# Residue replacements in a minibinder against muramoyltetrapeptide carboxypeptidase

The target is muramoyltetrapeptide carboxypeptidase from Heyndrickxia.

Target sequence: MRKGKRLQAGDTIGLVAPASPVSIERIQTAIAILRRLGFRVKTGESAGKVYGGYMAGTPLERAADLHAMFADDDVRAILCLRGGYGAPQILPYLDFEWIRENPKLFIGYSDITALHIAFQQKCGLATIHGPMAAVEFIKEDDLSVQSLLQLASTGVPAGSYTGEAWSEGAVTAPLTGGNLSLICALMGTPFEIDTSGKILFLEEVHEEPYAIDRMLTQLQLSGKLDDASGFVLGQWTDCEPEAYADGFTAQEVLEKFFCGIGKPVLAGIQSGHGTPNLALPLGIPATLDTAGQRLHFCETIVAE

Starting binder sequence: SKFDFSGMTNAQKAAAVKIVSKQYFKIKFILLKNKEVRERGDEESEDYLTDAEVAILEAIADFLADLAFELQDSIQ

A model of the two together, with the target as the first chain:
């Protein structure tokens, strides 16, 4: 995997909005926080723009911001401002060969899952599922922010990630995945996830249990669950039923798919749309060990 | 449409989108560097552009954006 250089005090962070818009006030708050943490900041041109109400500029404008940050020798790491919607629309415009030759730390989650998958599979670029500048940083979620800064500066997490064993086993394989909805939205496209021989990380927010069931059924029928070597289940935030009473919970849906799957499964990893949202390296080998109830990384996410 | 893509396959159109987008990204980066230089008042920088140069590059970028969007829209 190609890797960005580590992030150090005094380095420049490039802020981008590949998905939904962020108010100028929130952008300025995020910049002030990053400067207090000891970084210089450059902000993408589309940040603060509104296109169609829910996107931070046209797809090409948002893609141009990504390319500008990868091209700028002063920018050490690229940090997304927020998720929302819009990242999948960028994918046809990206120059993946050029990004492959210009690796940098790339950080985000939620809608940003579409970019993580594409960068891993098209560029061979290791990336970070992690806190975003207009989300955890402005909410002063210190544990989440410190997990990211530790990972980005040293290349390794502060420790292992603990979870509950739902299906016994151990495996070492590259970690991939992210938001369930975004994984499913790209099925059948040139940008669909490849789970073959990988550990699949899944998290979700604001989806009812029947929608989660539908999406996991899609992954099962398409062979994506069978192709994976193991599973890490993150946070399932605000996923209670709203359309019916006395039915399956999100927990029960997940147990149906994963408890008897015959591969290692850890649940309850503190990454996703909850608090804390611990930073996870993506694309590098992870060791999933259910006997130890932990996920850990021996390989660094950074070059140098 | 002001462009004629007849005779192109979907694969050729997708490849053309990437070529056109690459040129668009290069021009946008040049314009961005000029904006940074102007904000700090460094008119001796090699990244400095005159108002006339900016206008030409913006016109080219607009053309490339239109072309990239119409190519992408034409993929069936």
């Amino acid at each position: 995997m190609r890797k960005g250089k580590r992030l150090q005090a005094g380095d420049t962070i490039g802020l981008v909005a590949p998905a939904s818009p962020v108010s100028i006030e929130r952008i300025q708050t995020a910049i002030a926080i990053l400067r207090r943490l000891g970084f210089r900041v450059k902000t993408g041109e589309s940040a603060g723009k509104v296109y169609g109400g829910y996107m931070a500029g046209t797809p090409l404008e948002r893609a141009a911001d990504l390319h500008a940050m990868f091209a700028d020798d002063d920018v050490r790491a690229i940090l997304c401002l927020r998720g929302g919607y819009g990242a999948p629309q960028i994918l046809p415009y990206l120059d993946f060969e050029w990004i492959r030759e210009n690796p940098k730390l790339f950080i985000g989650y939620s809608d940003i899952t579409a970019l993580h998958i594409a960068f891993q599979q098209k560029c061979g670029l290791a990336t970070i599922h992690g806190p975003m500048a207009a989300v955890e940083f402005i909410k002063e979620d210190d544990l989440s922010v410190q997990s990211l800064l530790q990972l980005a500066s040293t290349g390794v997490p502060a420790g292992s990630y603990t979870g509950e064993a739902w299906s016994e086993g151990a495996v070492t394989a590259p970690l991939t995945g992210g938001n369930l909805s975004l994984i499913c939205a790209l099925m059948g496209t040139p940008f669909e996830i490849d789970t073959s021989g990988k550990i699949l990380f899944l998290e979700e927010v604001h989806e009812e249990p029947y929608a989660i069931d539908r999406m996991l059924t899609q992954l099962q029928l398409s062979g994506k669950l069978d192709d994976a070597s193991g599973f890490v289940l993150g946070q399932w935030t605000d996923c209670e039923p709203e359309a019916y009473a006395d039915g399956f919970t999100a927990q029960e849906v997940l147990e149906k798919f994963f408890c008897g799957i015959g591969k290692p499964v850890l649940a309850g990893i503190q990454s996703g749309h909850g608090t804390p949202n611990l930073a996870l390296p993506l694309g590098i080998p992870a060791t999933l060990d259910t006997a130890g109830q932990r996920l850990h990384f021996c390989e660094t996410i950074v070059a140098e | 449409s002001k462009f004629d893509f007849s005779g192109m396959t979907n694969a050729q159109k997708a490849a053309a989108v990437k070529i056109v987008s690459k040129q668009y990204f290069k021009i946008k980066f040049i314009l961005l560097k000029n904006k940074e230089v102007r904000e700090r008042g460094d008119e001796e920088s090699e990244d400095y552009l005159t108002d006339a140069e900016v206008a030409i590059l913006e016109a080219i970028a607009d053309f490339l954006a239109d072309l990239a969007f119409e190519l992408q829209d034409s993929i069936q």

Every structure here is computed, and all binding outcomes are inferred from these models without measurement.

## F25Y and F29S

In the binder's first helix, Phe25 lies against target Leu60, Ala63, Ala64, His67 and Tyr93, while Phe29 covers target Ala68, Ala71 and Asp72. With F25Y and F29S in place, predicted binding falls, and the starting design remains the parent sequence.

Tyr25 hydrogen-bonds to the backbone of target Tyr93 but no longer packs against that residue or Ala63, and Ser29 makes no lasting contact. Reduced nonpolar coverage may explain the loss, although the two effects cannot be separated.

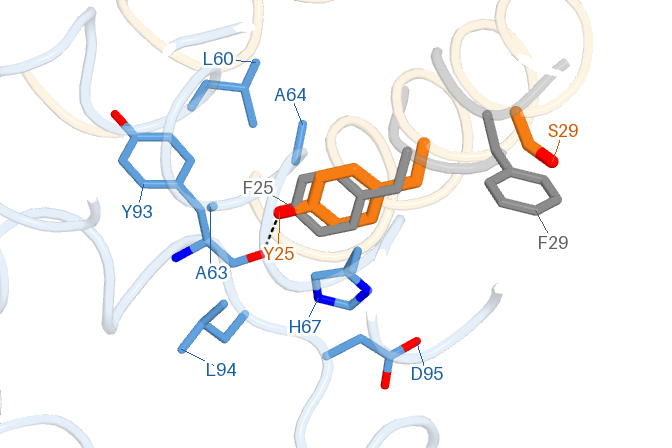
F25Y and F29S, with old side chains gray, new ones orange and target residues, including Leu60, His67 and Tyr93, blue. Dashes in these pictures mark polar contacts in a single prediction; the discussion ignores those that don't recur across predictions.

## F69I

Binder Phe69, in the second helix, rests on target Leu60 and Tyr93. For the F69I mutant, predicted binding persists about unchanged, and the replacement is not kept. Ile69 only grazes Tyr93, which suggests that the ring's contacts contribute little.

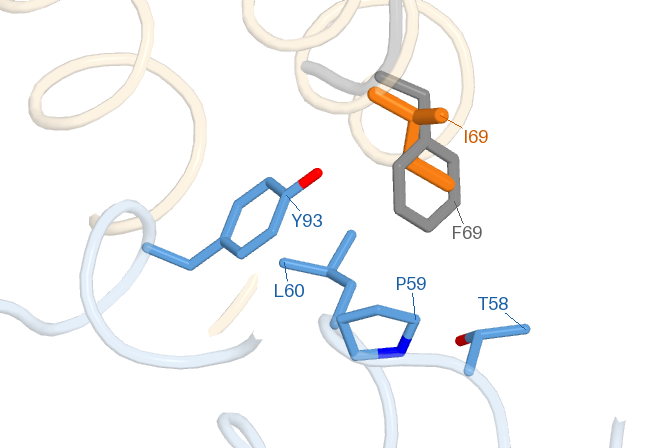
F69I with target Thr58, Pro59, Leu60 and Tyr93.

## Y24W

Binder Tyr24, in the first helix, contacts target Leu60. The Y24W mutant is predicted to be a far weaker binder than the parent sequence and is discarded. It cannot be placed reliably on the target. The larger ring may fit poorly, but no contacts are available to confirm this.

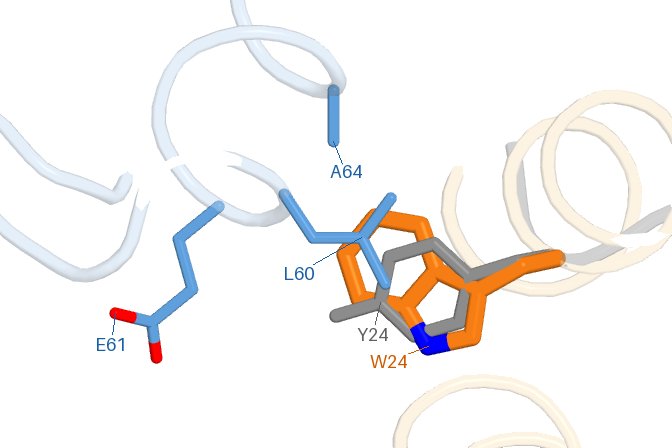
Y24W with target Leu60, Glu61 and Ala64.

## F29V

Binder Phe29 spans target Ala68, Ala71 and Asp72. Carrying F29V, the binder forms a modelled interaction that roughly matches that of the parent sequence, which is retained.

Val29 touches only Ala68, and binder Lys33 no longer sits near the like charge of target Lys42. A small nonpolar side chain appears sufficient at position 29.

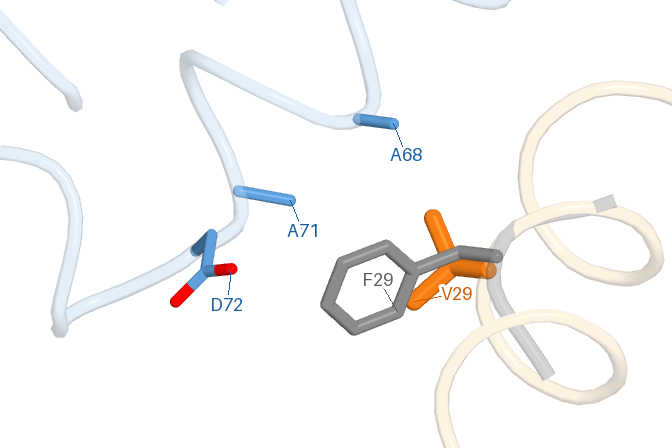
F29V with target Ala68, Ala71 and Asp72.

## F25N

Binder Phe25 bridges target Tyr93 and the target helix bearing Leu60 and His67. The effect of F25N is to reduce predicted binding, so phenylalanine stays.

Asn25 hydrogen-bonds to the Tyr93 backbone but packs only against His67. As with tyrosine at this position, a new hydrogen bond apparently fails to compensate for lost hydrophobic packing.

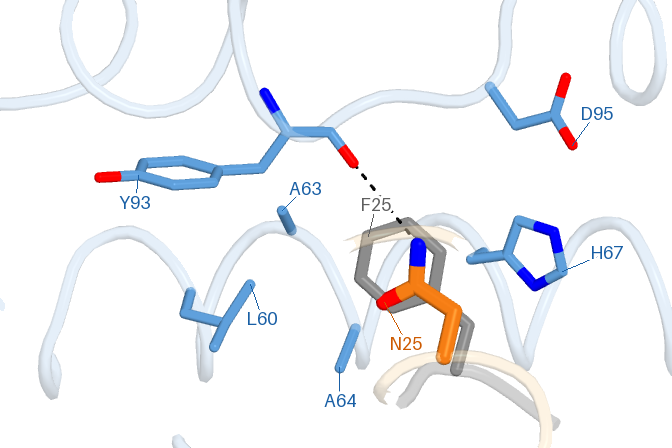
F25N with target Leu60, Ala63, Ala64, His67 and Tyr93.

## A65L and Q72M

In the second helix, binder Ala65 scarcely reaches target Leu60, and binder Gln72 lies on target Pro92 and Tyr93. With A65L and Q72M, computed affinity worsens, and the pair is dropped.

Leu65 now packs against Leu60, while Met72 keeps the glutamine's partners. Binder Tyr24 gains target Ala64, and target Glu45 exchanges packing with binder Leu32 for a salt bridge with binder Lys28. These contacts offer no clear reason for the decline.

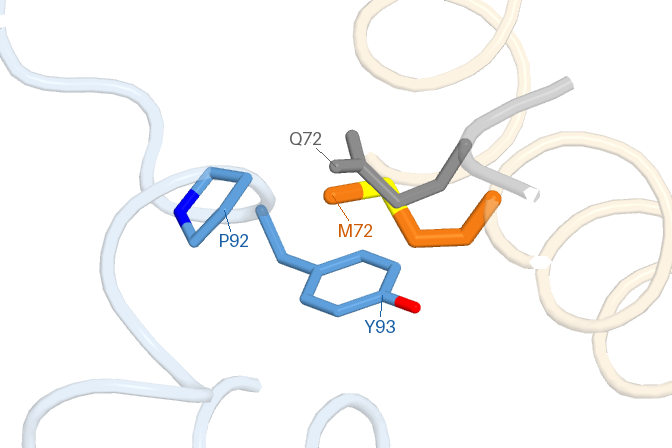
Q72M with target Pro92 and Tyr93.

## Q72M

This mutant replaces binder Gln72, beside target Pro92 and Tyr93, and leaves binder Ala65 intact. With Q72M alone in place, predicted binding rises, and the mutant becomes the parent sequence.

Met72 touches the same two rings, which probably suit its nonpolar side chain better than an amide, and binder Tyr24 again reaches target Ala64. The comparison identifies A65L as the liability in the preceding pair, perhaps because its bulk shifts the helices.

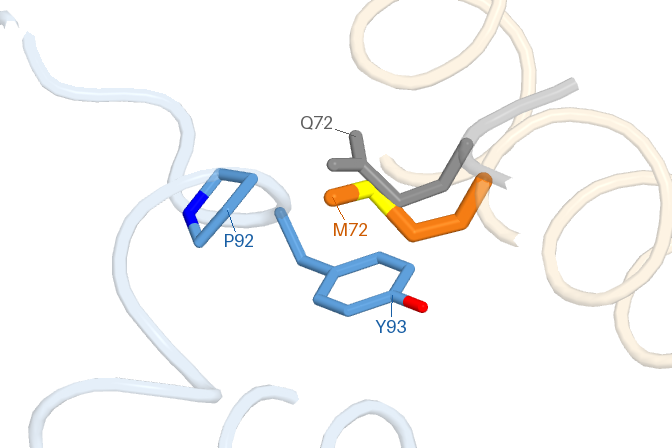
Q72M beside target Pro92 and Tyr93.

## F69E

In the new parent sequence, binder Phe69 has no persistent target contact. For the F69E mutant, predicted binding improves, and the replacement is carried forward.

Glu69 only skims target Thr58, Leu60 and Tyr93, and binder Tyr24 loses target Ala64, so contacts do not account for the gain. A charged group may suit a largely exposed position better than a hydrophobic one.

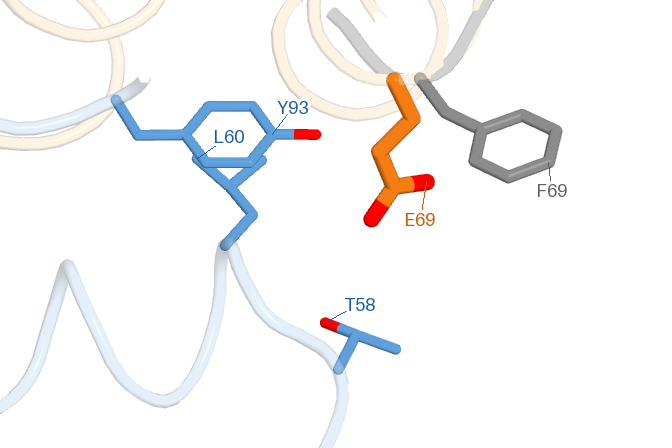
F69E with target Thr58, Leu60 and Tyr93.

## S21V and K33Y

In the first helix, binder Ser21 touches target Tyr93, while binder Lys33 forms a salt bridge with target Asp72 and lies near target Lys42. The S21V and K33Y mutant is predicted to be a much weaker binder than the parent sequence and is set aside.

Val21 adds contact with target Leu60, but Tyr33 finds no stable partner, and binder Lys18 loses its hydrogen bond to the backbone of target Leu94. The two lost polar links plausibly outweigh the added packing.

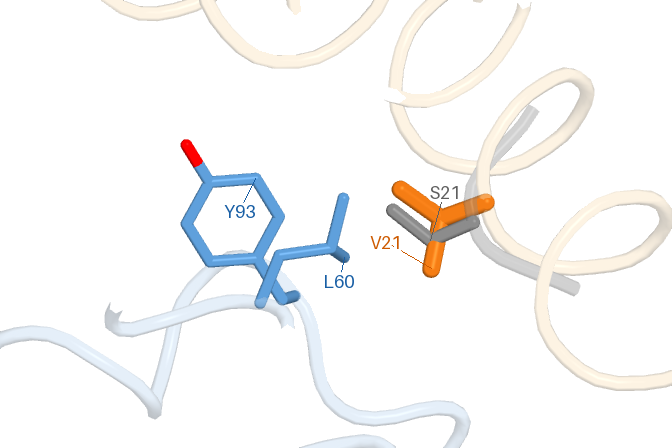
S21V with target Leu60 and Tyr93.

## L32D

Binder Leu32, late in the first helix, leans against target Glu45. Carrying L32D, the binder forms a modelled interaction far weaker than that of the parent sequence, so leucine is retained.

Asp32 makes a salt bridge with target Lys42 but also approaches target Glu45 and Asp72, and binder Phe29 loses target Ala68. Repulsion from the neighbouring acids probably exceeds the attraction to the lysine.

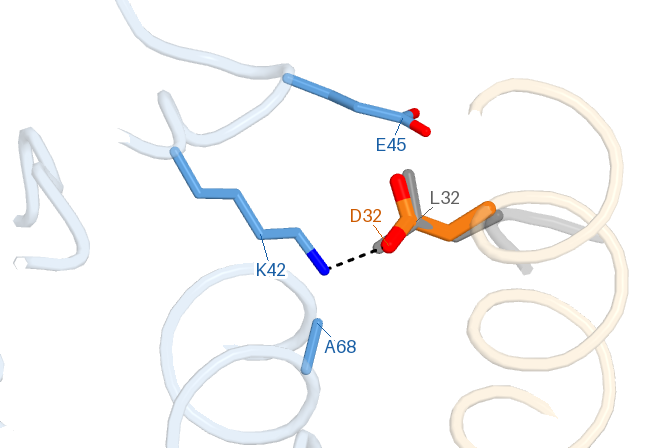
L32D with target Lys42, Glu45 and Ala68.

## V17Y and K18V

Earlier in the first helix, binder Val17 contacts target Tyr93, and binder Lys18 hydrogen-bonds to the backbone of target Leu94. Together, V17Y and K18V sharply reduce predicted binding, and neither is kept.

The mutant yields no dependable bound arrangement. Valine's side chain cannot donate the hydrogen bond, and tyrosine may crowd the target loop, but either explanation is conjecture.

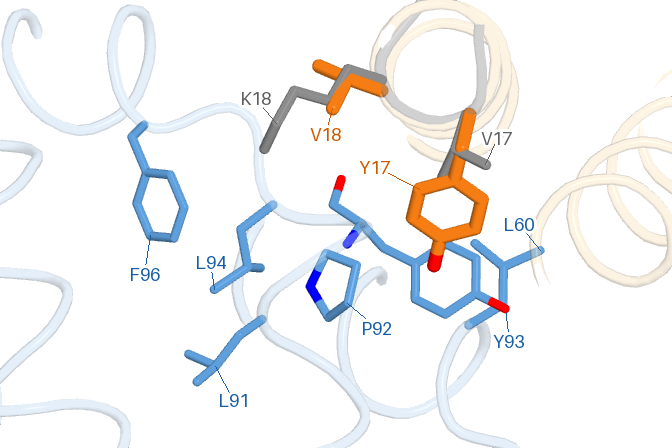
V17Y and K18V laid onto the pose of the parent sequence, with target Leu60, Pro92, Tyr93 and Leu94.

## Y24F and E69V

Binder Tyr24 rests on target Leu60, while binder Glu69 lightly brushes target Thr58, Leu60 and Tyr93. With Y24F and E69V, computed affinity worsens greatly, leaving the parent sequence unchanged.

Phe24 keeps Leu60, Val69 hardly reaches Tyr93, and the bond from binder Lys18 to target Leu94 disappears. Both replacements remove polar groups, which may alter how the binder sits, but their individual shares are unresolved.

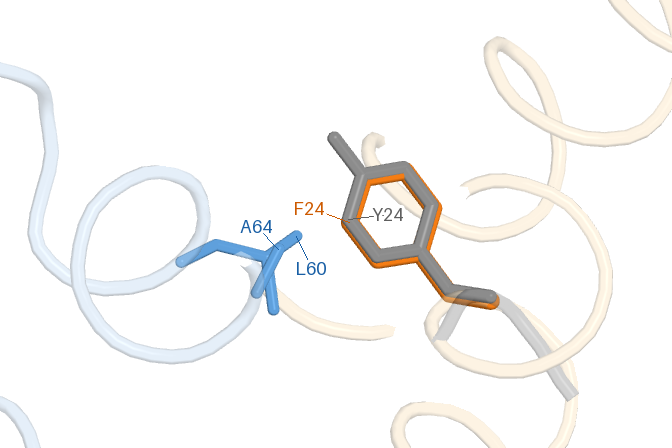
Y24F with target Leu60 and Ala64.

## S21V and F29Y

Binder Ser21 adjoins target Tyr93, and binder Phe29 covers target Ala68, Ala71 and Asp72. With S21V and F29Y in place, predicted binding falls, and the pair is rejected.

Tyr29 preserves the ring's contacts and hydrogen-bonds to the Ala71 backbone, while Val21 adds target Leu60. Binder Lys18, however, again loses its bond to target Leu94. Both Val21 mutants share this loss, hinting that the branched side chain disturbs the fit nearby, although S21V is never tested alone.

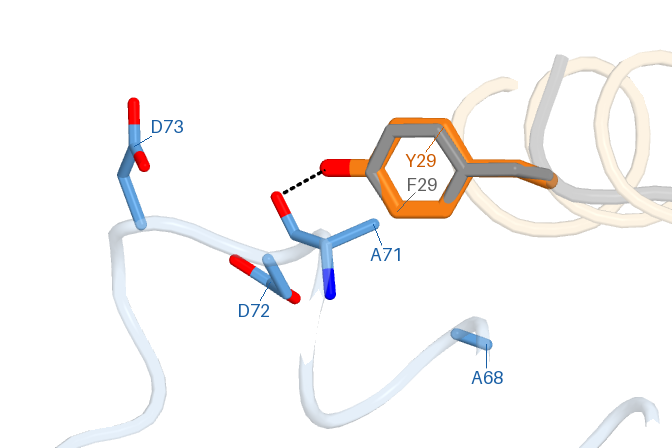
F29Y with target Ala68, Ala71, Asp72 and Asp73.

## K22R and F29V

Binder Lys22, in the first helix, forms a salt bridge with target Asp95, and binder Phe29 lies over target Ala68, Ala71 and Asp72. For the K22R and F29V mutant, predicted binding improves, and both replacements enter the parent sequence.

Arg22 keeps the salt bridge and packs against target Asp95 and Trp98. Val29 touches target Ala68 and Trp98, binder Phe25 and Lys26 also reach this tryptophan, and binder Tyr24 regains target Ala64. Covering the large indole ring is the likely benefit. F29V alone is about neutral in the starting design, so the gain may come from arginine or from the combination.

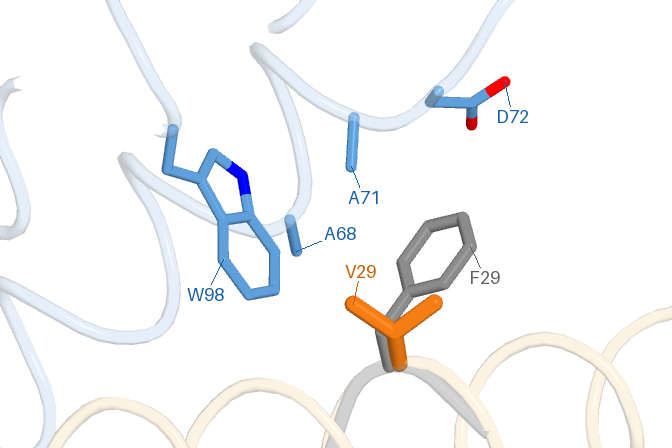
F29V with target Ala68, Ala71, Asp72 and Trp98.

## F25L and M72Q

Binder Phe25 now contacts target Leu60, Ala63, Ala64, His67, Tyr93 and Trp98, and binder Met72 sits on target Pro92 and Tyr93. The F25L and M72Q mutant is predicted to be a weaker binder than the parent sequence and is not adopted.

Leu25 retains only Ala64 and His67, while Gln72 keeps the methionine's partners. Binder Val17 and Ser21 gain contacts with the target loop, but binder Lys18 loses target Leu94 and binder Arg22 loses target Trp98. Reduced packing at position 25 and reversal of the favorable Q72M probably both contribute.

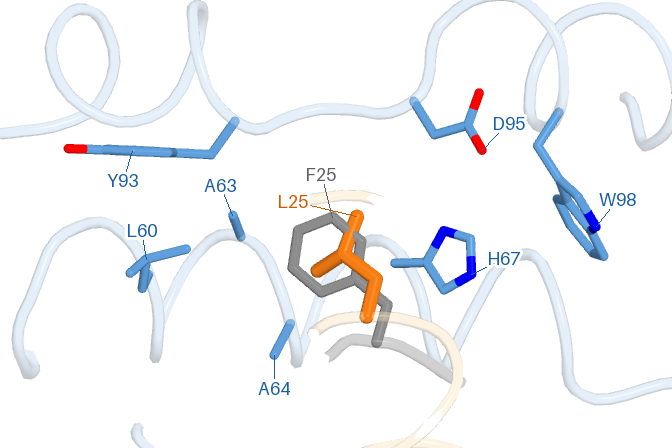
F25L with target Leu60, Ala64, His67, Tyr93 and Trp98.

## Final design and target preferences

The best design carries K22R, F29V, F69E and Q72M. It is predicted to bind far better than the starting design, and its interface is modelled with confidence.

Final binder sequence: SKFDFSGMTNAQKAAAVKIVSRQYFKIKVILLKNKEVRERGDEESEDYLTDAEVAILEAIADFLADLAEELMDSIQ

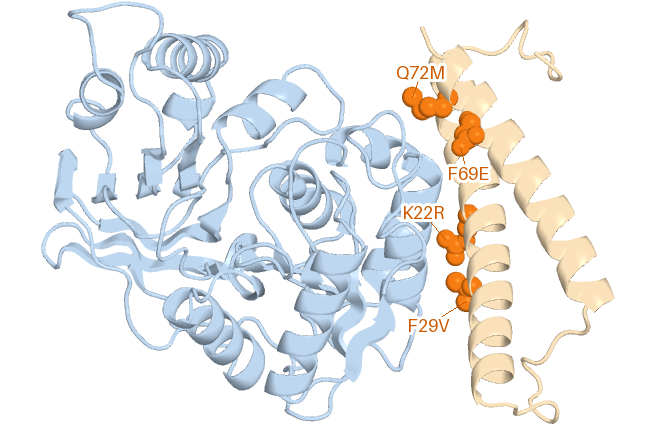
The final complex, with the target pale blue, the binder pale orange and side chains that differ from the start as orange spheres.

The predictions favor a nonpolar interface centered on binder Phe25, whose ring links the target helix around Ala64 to target Tyr93 and Trp98. Around it, they favor binder Tyr24 against target Leu60, binder Val17 against target Tyr93, and a flexible, hydrophobic Met72 over target Pro92 and Tyr93. Binder Arg22 combined with a compact Val29 engages target Trp98 while preserving the salt bridge to target Asp95.

At the margins, the favored models keep binder Lys18 bonded to the target Leu94 backbone, an uncharged Leu32 beside target Glu45, small residues at binder positions 21 and 65, and glutamate at binder position 69. Binder Lys35 and Glu36 pair with target Glu45 and Lys42, respectively, although neither position is varied.

The predictions disfavor tryptophan at binder position 24, leucine at 65, aspartate at 32, and trading the packing of Phe25 for a hydrogen bond. Added contacts repeatedly fail to raise predicted affinity when established ones are lost.